Nanobody variants against a phage tail assembly protein

The target is a phage tail assembly protein from Pseudomonadota: MNLNDNNDPGVIDVTPKPSSAPNNAAGEVTLDTPVQRGSQTITKVVVRKPRSGELRGTSLSALMQMDVIALTMVLPRVTVPTLTKPEIEALEPSDLAQLGAEMVNFLLPSADRIPASQST

The starting binder is a nanobody, numbered sequentially along its chain: EVQLLESGGGEVQPGGSLRLSCAASGFTGTYVLMSWYRQAPGKQREWVSVIWSLGFTRYAESVKGRFTISRDNAKNTLYLQMSSLRAEDTAVYYCAKLTVDDDELFKYWGQGTLVTVKP

Predicted complex (target, then binder):
């Protein structure tokens, strides 16, 4: 074994939260305009890490630019609870952008990922 | 040639303000996001803030409410407005830019600018 691994990664977010008061999970978005589904109101949506097959029909370039068509295609596959395509299309632009940012974050190399959301 | 050039660092009193700039030039890929990172002496580099190409922003908890990231698209320049500065903000601040081209991601770093908050 001949490892010359003198590389200091240097890029780790070490900004610890002083408490667990924000109850946000990785990929979680609190919608500014909740989704109404009959008597149910969806206020929080988690974007989970997509598998590569869930990106079919789009390109990395389109998703990284937060192209609306690409987001509308992929977000129903990776949201919890599952948001339908009509529900995604009805989102306020700011809510769509927040969900898109979480998904793009999962597509970043692990060294470049932004820590879990703390905006809410 | 691709360059990220930070400026605006310096010495400041606690409670003071500074505005960092990062001028970007020579890029051909599509802009995805730009970020600020910082590295204090003897510590690992940490993420400070990000702005996505669509203008969405995020901040590390330690700087939220005190720092503001922004971008001037016409000047291709990233800014970090820093206020209410504290001794723990002393660090070398780095600009980073992420682009996508031909379905490949490219990350670029500036050389850094030193911010010193006097005790």
């Amino acid at each position: 074994m001949n490892l010359n691994d003198n590389n200091d990664p240097g890029v780790i977010d070490v900004t610890p939260k002083p408490s667990s008061a924000p109850n946000n999970a990785a990929g979680e978005v609190t919608l500014d305009t909740p989704v109404q589904r009959g008597s149910q109101t969806i206020t929080k949506v988690v974007v989970r890490k997509p598998r590569s097959g869930e990106l079919r029909g789009t390109s990395l370039s389109a998703l990284m630019q937060m192209d609306v068509i690409a987001l509308t295609m992929v977000l129903p596959r990776v949201t919890v609870p599952t948001l339908t395509k009509p529900e995604i299309e009805a989102l306020e632009p700011s809510d769509l952008a927040q969900l898109g940012a979480e998904m793009v974050n999962f597509l970043l190399p692990s060294a470049d990922r932004i820590p879990a959301s703390q905006s809410t | 040639e691709v360059q990220l050039l930070e400026s605006g660092g310096g010495e400041v009193q606690p409670g003071g303000s500074l505005r960092l700039s990062c001028a970007a030039s020579g890029f051909t890929g599509t802009y995805v996001l730009m970020s600020w990172y910082r590295q204090a002496p003897g510590k690992q580099r940490e993420w400070v803030s990000v702005i996505w190409s669509l203008g969405f922003t995020r901040y590390a908890e330690s700087v939220k409410g005190r720092f503001t990231i922004s971008r001037d698209n016409a000047k291709n320049t990233l800014y970090l407005q820093m206020s209410s500065l504290r001794a723990e903000d002393t660090a070398v601040y780095y600009c980073a830019k992420l682009t996508v081209d031909d379905d490949e991601l490219f990350k670029y770093w500036g050389q850094g600018t030193l911010v010193t908050v006097k005790p």

Every structure and outcome here reflects a computed prediction of the interface, and none is a laboratory measurement.

Do T30S, W52N and L54A together compromise binding? Yes, predicted binding is weaker, so the start remains the working design. There, binder Thr30 rests against target Gln65, Trp52 against target Met66, Ala101 and Ile114, and Leu54 against the same methionine. The variant has no reliable placement. Loss of nonpolar surface is a plausible cause, but no single mutation can be blamed.

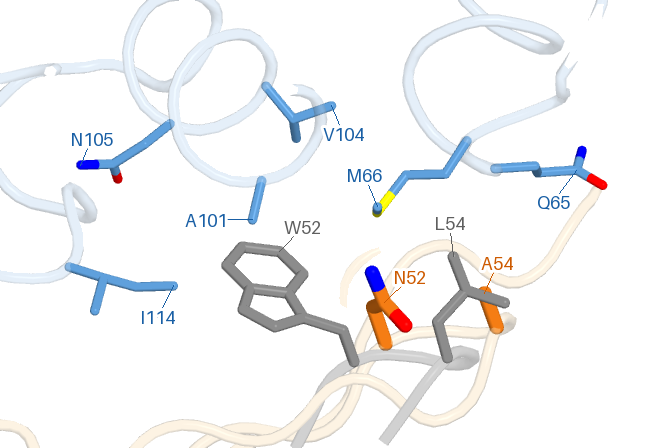
W52N and L54A near target Met66, Ala101 and Ile114, with old side chains gray, new ones orange and target residues blue. In every panel, a dashed line is a polar contact in that particular model; some don't hold up in repeat predictions, and the text doesn't count them.

Is binding lower or higher after W52D alone? It is predicted to be much lower, and the binder finds no dependable pose. Aspartate puts a small, charged group where the tryptophan ring meets target Met66, Ala101 and Ile114. These nonpolar residues probably cannot compensate for stripping water from a charge.

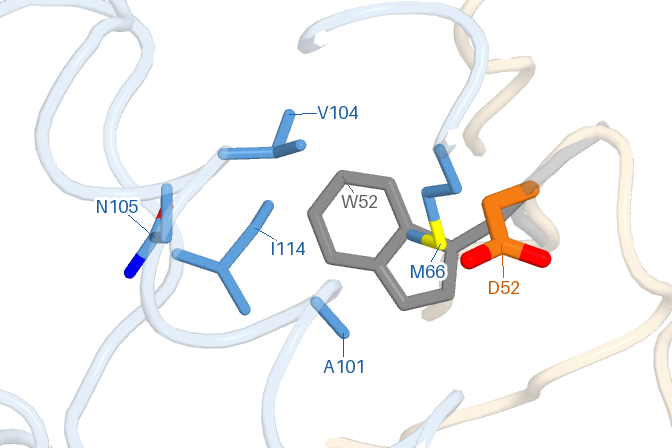
W52D overlaid on the earlier pose, beside target Met66, Ala101 and Ile114.

Does the variant with R58Y and D103S lose affinity? Yes, modelled affinity falls. In the working design, binder Arg58 forms a salt bridge with target Glu102, while binder Asp103 touches target Leu60 and hydrogen-bonds to the backbone of target Ser61. The variant cannot be placed with confidence, and removing either charged group could be responsible.

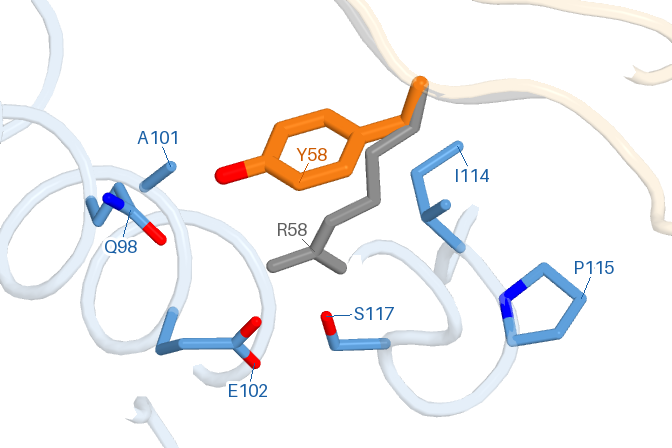
R58Y overlaid on the earlier pose, near target Glu102 and Ser117.

How does the V50W variant bind compared with the working design? It is expected to bind more weakly. Binder Val50 sits against target Ile114, and a tryptophan may be too large for that space, though there is no trustworthy pose to show it.

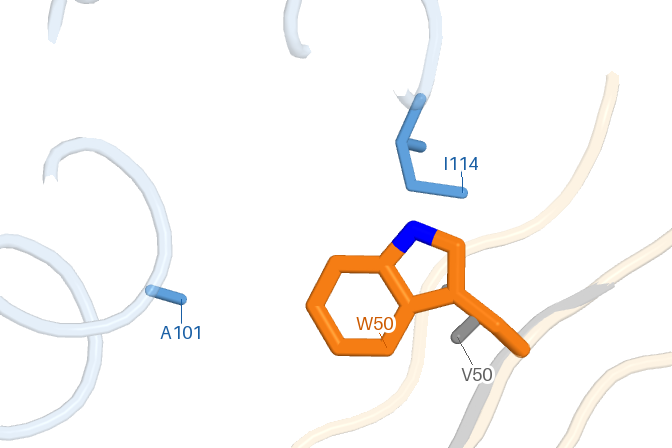
V50W overlaid on the earlier pose, beside target Ala101 and Ile114.

Does L33Y favour or disfavour binding? It strongly favours predicted binding, and this variant becomes the working design. Binder Leu33, in the CDR1 loop, only grazes target Leu108. Tyrosine lies against target Ile114 and hydrogen-bonds to the backbone of target Asp112, suggesting that the site suits a ring tipped with a hydroxyl. The binder also shifts, bringing its Trp52 to target Asn105, its Leu54 to target Ala97, and its Arg58 into a hydrogen bond with the backbone of target Pro115.

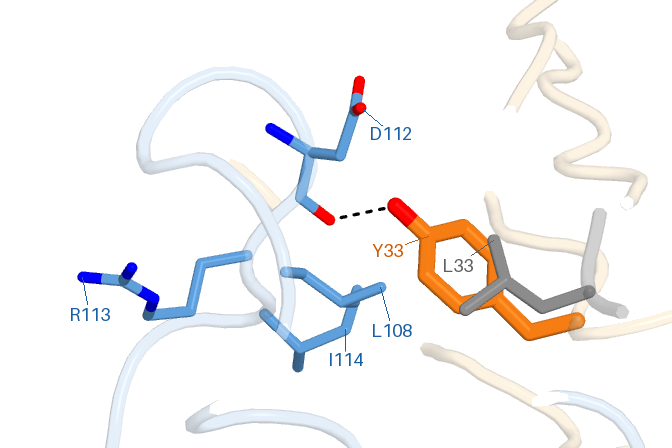
L33Y among target Leu108, Asp112 and Ile114.

Do V32I and Y33A compromise binding? Yes, severely in the prediction, which settles on no clear pose. Alanine cannot supply the ring or hydroxyl that binder Tyr33 offers target Ile114 and Asp112. That is the likely cost, although enlarging binder Val32 against target Met64 may contribute.

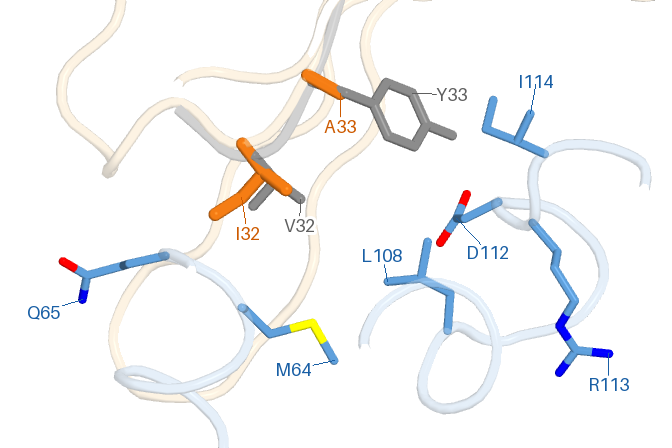
V32I and Y33A overlaid on the earlier pose, near target Met64, Asp112 and Ile114.

Is binding lower or higher after W52D with F56L? Computed binding is far lower, and the placement is uncertain. In the working design, binder Trp52 spans target Met66, Ala101, Val104, Asn105, Leu108 and Ile114, while binder Phe56 covers target Ala97, Gln98 and Ala101. W52D is already damaging alone, so a charge on this largely nonpolar surface may be explanation enough.

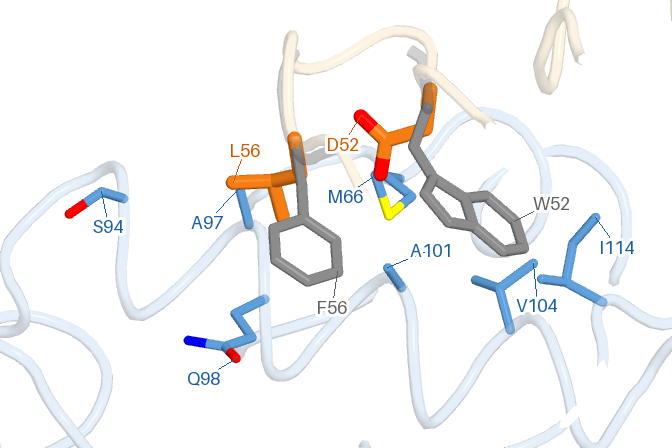
W52D and F56L overlaid on the earlier pose, near target Met66, Ala97 and Ala101.

Does the L54A variant lose affinity? Yes, it is predicted to. Binder Leu54 reaches both Met66 and Ala97 of the target, whereas alanine keeps only the Ala97 contact, and the pose moves. Leucine's length seems useful for bridging the target's loop and helix.

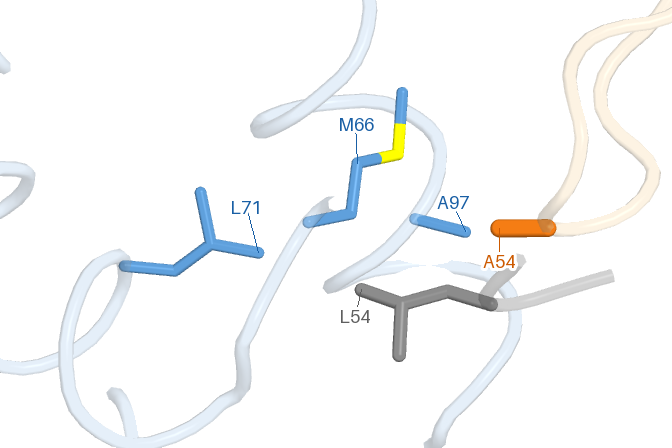
L54A beside target Met66, Leu71 and Ala97.

How does the variant with W52A, L54W and R58Y compare with the working design? Its modelled binding is much weaker. Binder Ala52 has no lasting contact, Trp54 meets target Met66 and Val104, and Tyr58 trades the hydrogen bond to target Pro115 for contact with target Ile114. As the binder shifts, its Tyr33 and Lys107 lose their hydrogen bonds to the target backbone. In this combination, a ring at 54 apparently cannot make up for what is removed.

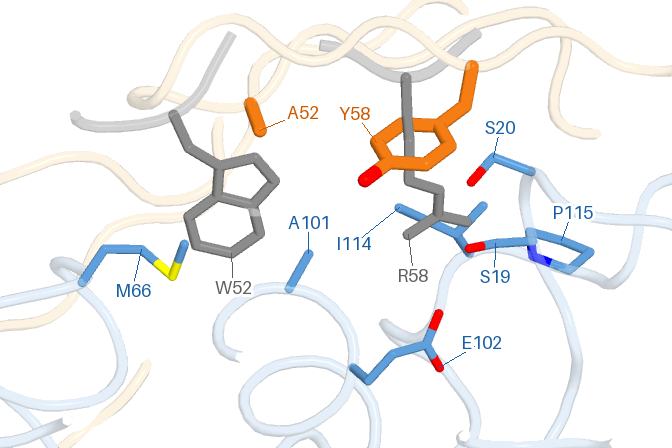
R58Y and W52A near target Ala101, Glu102, Ile114 and Pro115.

Do L98R and V100S favour or disfavour binding? They heavily disfavour predicted binding, leaving no convincing pose. In the binder's CDR3 loop, Leu98 lies against target Leu108 and Asp112, and Val100 against target Ser61 and Met64. Making both polar probably sacrifices useful packing, even with an acidic target residue near the new arginine.

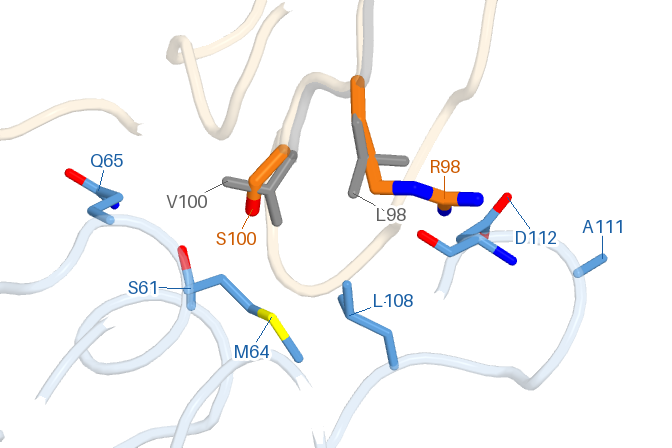
L98R and V100S overlaid on the earlier pose, near target Met64, Leu108 and Asp112.

Do Y33V, S35Q and S53Y compromise binding? Yes, computed binding drops sharply, and the complex has no reliable arrangement. Valine cannot reproduce the hydrogen bond from binder Tyr33 to target Asp112. Binder Ser35 only brushes target Ile114, as Ser53 does target Gln65 and Met66, but larger replacements might crowd those spots. The effects cannot be separated.

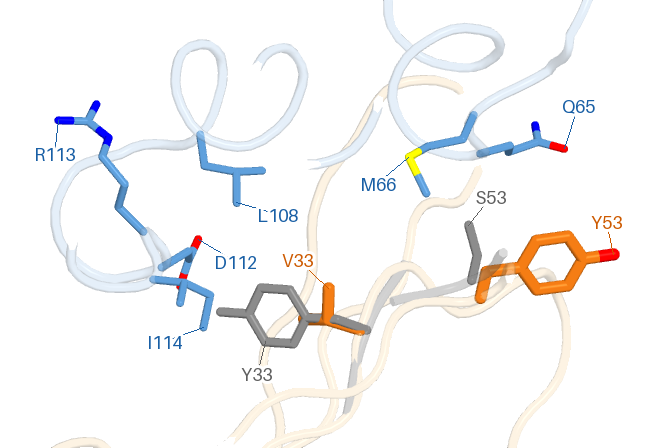
Y33V and S53Y overlaid on the earlier pose, near target Gln65, Asp112 and Ile114.

Is binding lower or higher after W52M with F56V? It is predicted to be higher, and both mutations enter the working design. Binder Met52 retains target Ala101, Val104 and Ile114, and binder Val56 retains target Ala97 and Ala101. Both cover less of the target, so their own contacts do not explain the gain.

The accompanying shift in pose may matter more. Binder Ser53 settles against target Met66, Arg58 hydrogen-bonds to target Gln98, and the backbone of binder Asp103 bonds to target Ser61, although hydrogen bonds to the target backbone at Ala111 and Pro115 are lost.

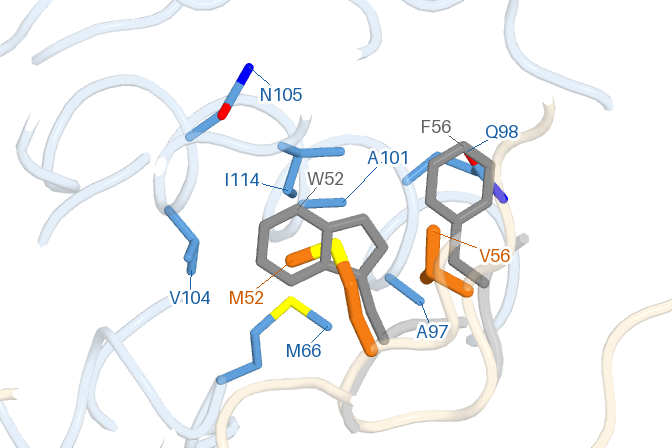
W52M and F56V beside target Ala97, Ala101, Val104 and Ile114.

Does the S53I variant lose affinity? Yes, expected affinity declines. The hydroxyl of binder Ser53 hydrogen-bonds to the backbone of target Gln65. Isoleucine touches target Gln65 and Met66 but lacks a polar group, and new contacts elsewhere with target Ser117 and Ser119 seem not to repay the lost bond.

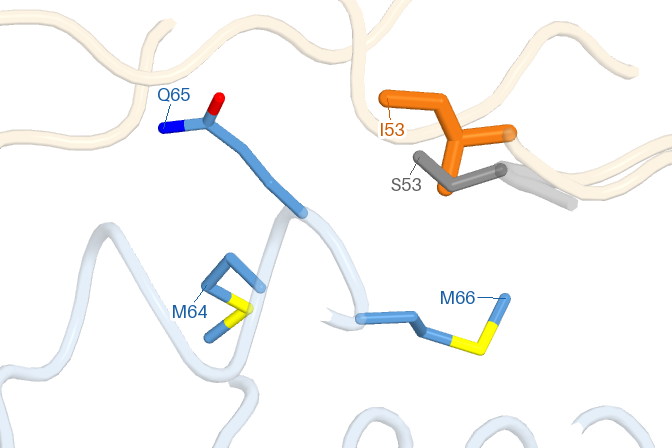
S53I beside target Met64, Gln65 and Met66.

How does the S53M variant bind compared with the working design? More weakly, according to the prediction. Methionine also rests on target Gln65 and Met66 without the hydrogen bond, although the backbone of binder Tyr59 gains one to target Ser117. Since branched and flexible nonpolar side chains both fall short, the missing bond is the likely common cause.

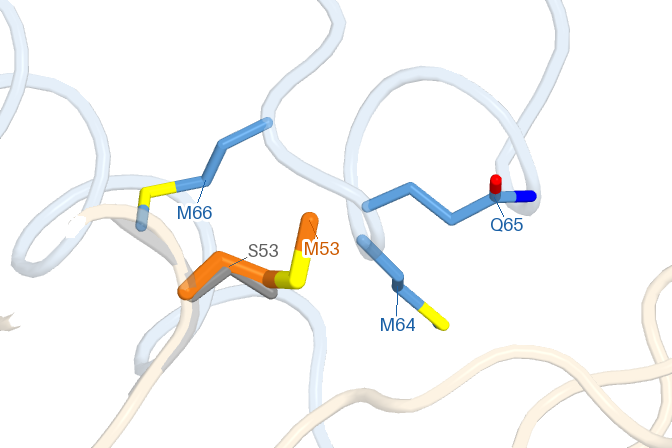
S53M next to target Met64, Gln65 and Met66.

Do Y33H and V100I favour or disfavour binding? They greatly disfavour modelled binding. Binder His33 merely skims target Leu108, giving up tyrosine's hold on target Asp112 and Ile114. Binder Ile100 adds contact with target Leu60, but the pose shifts, Leu98 leaves target Asp112, and the Asp103 backbone loses its bond to target Ser61. Histidine may be too short, though neither mutation is tested alone.

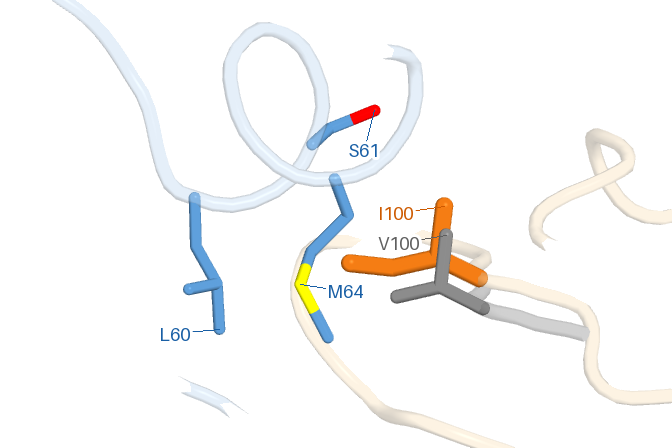
V100I beside target Leu60, Ser61 and Met64.

Do Y31F, Y33Q and M52L compromise binding? Yes, the predicted loss is large. Binder position 31 hardly meets target Gln65 with either ring. Binder Gln33 makes only glancing contacts, without the hydrogen bond to target Asp112, and binder Leu52 misses target Val104. The changes at 33 and 52 are therefore the likelier causes.

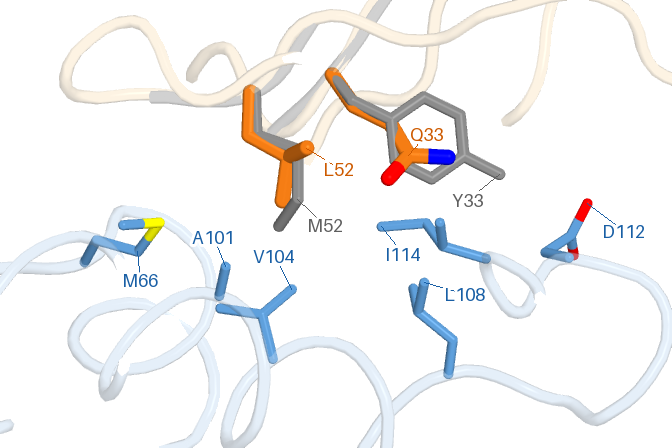
M52L and Y33Q near target Val104, Asp112 and Ile114, with the old binder overlaid on the new pose.

Is binding lower or higher after Y31G with Y33R? Computed binding is lower. Binder Gly31 makes no stable contact, and Arg33 brushes target residues including Asp112 without forming a salt bridge. In the shifted pose, binder Met52 loses target Val104, and Ser53 loses its hold on target Gln65 and Met66. Length and charge appear to be poor substitutes for tyrosine's fit.

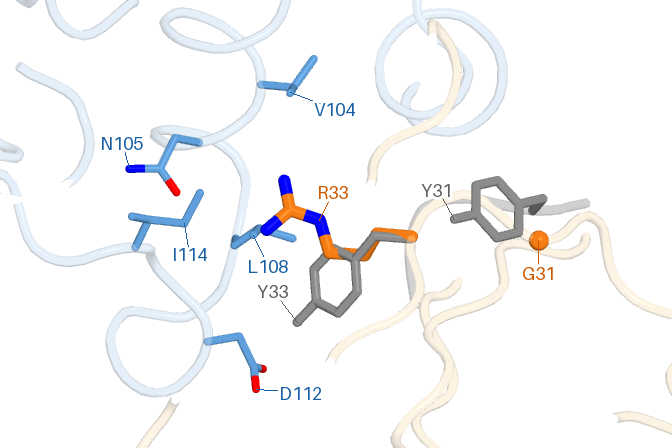
Y33R and Y31G with target Leu108, Asp112 and Ile114, the old binder overlaid on the new pose.

Does the L105D variant lose affinity? Yes, predicted affinity falls steeply. Binder Leu105 lies against target Pro109. Aspartate keeps that contact but brings a negative charge close to target Asp112, and the pose moves. Repulsion between the acids is a likely reason, perhaps along with the loss of nonpolar surface.

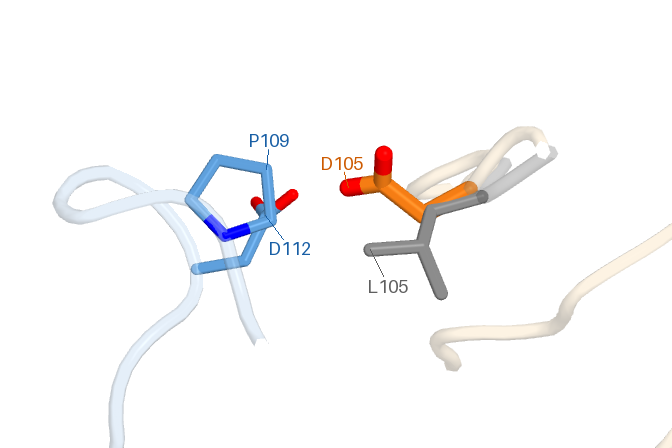
L105D near target Pro109 and Asp112, with the old binder overlaid on the new pose.

How does the variant with T30S, M52W and S53N compare with the working design? It is predicted to bind more tightly, and all three mutations are kept. Binder Ser30 adds a hydrogen bond to target Gln65, while Asn53 preserves the bond to that residue's backbone. Binder Trp52 reaches target Asn105 and Leu108 as well as the residues methionine covers. These gains seem to outweigh some lost hydrogen bonding between binder Asp103 and target Ser61 as the pose shifts, but no one mutation can take the credit.

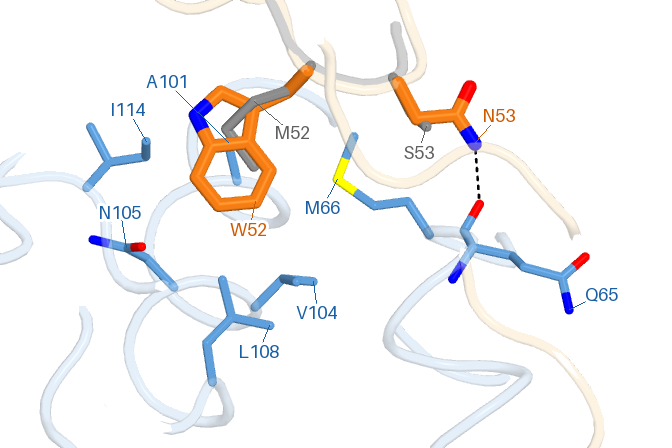
M52W and S53N near target Gln65, Asn105 and Leu108, with the old binder overlaid on the new pose.

This variant is the best overall and is predicted to bind far better than the start, from which it differs by T30S, L33Y, S53N and F56V. Its sequence is: EVQLLESGGGEVQPGGSLRLSCAASGFTGSYVYMSWYRQAPGKQREWVSVIWNLGVTRYAESVKGRFTISRDNAKNTLYLQMSSLRAEDTAVYYCAKLTVDDDELFKYWGQGTLVTVKP

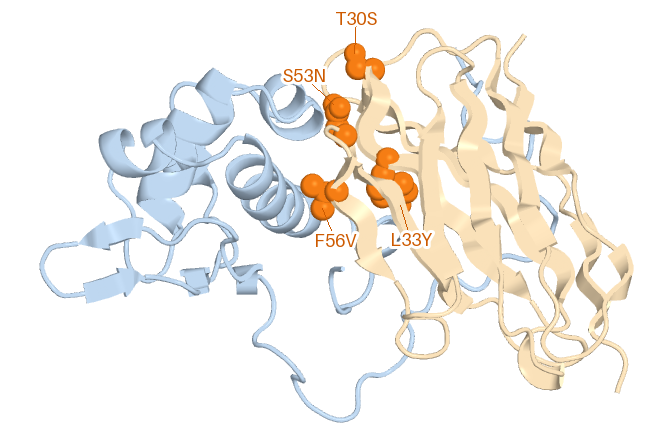
The final complex, with the target pale blue, the binder pale orange and side chains that differ from the start as orange spheres.

The predictions favour a binder that covers the target's nonpolar surface around Ala101, Val104, Leu108 and Ile114 and hydrogen-bonds to nearby backbone. The clearest preference is for tyrosine at binder position 33, which both touches target Ile114 and bonds to the backbone of target Asp112. Binder position 52 does best with a large nonpolar side chain, tryptophan or, alongside Val56, methionine. Around it, the binder benefits from a compact Val50 and from a Leu54 long enough to reach target Met66.

Near target Gln65, the favoured designs carry a small hydrogen-bonding residue, serine or asparagine, at binder position 53, and the best adds Ser30. They keep binder Leu98, Val100 and Leu105 against the target's Met64, Leu108 and Pro109, with Arg58 facing target Gln98 and Glu102 and Asp103 facing target Ser61. Support for binder positions 30, 56, 58, 98, 100 and 103 comes only from combined mutations and is less certain. In the binder, the predictions argue against aspartate at 52 or 105, tryptophan at 50, alanine at 54, bulky nonpolar residues at 53, and giving up Tyr33.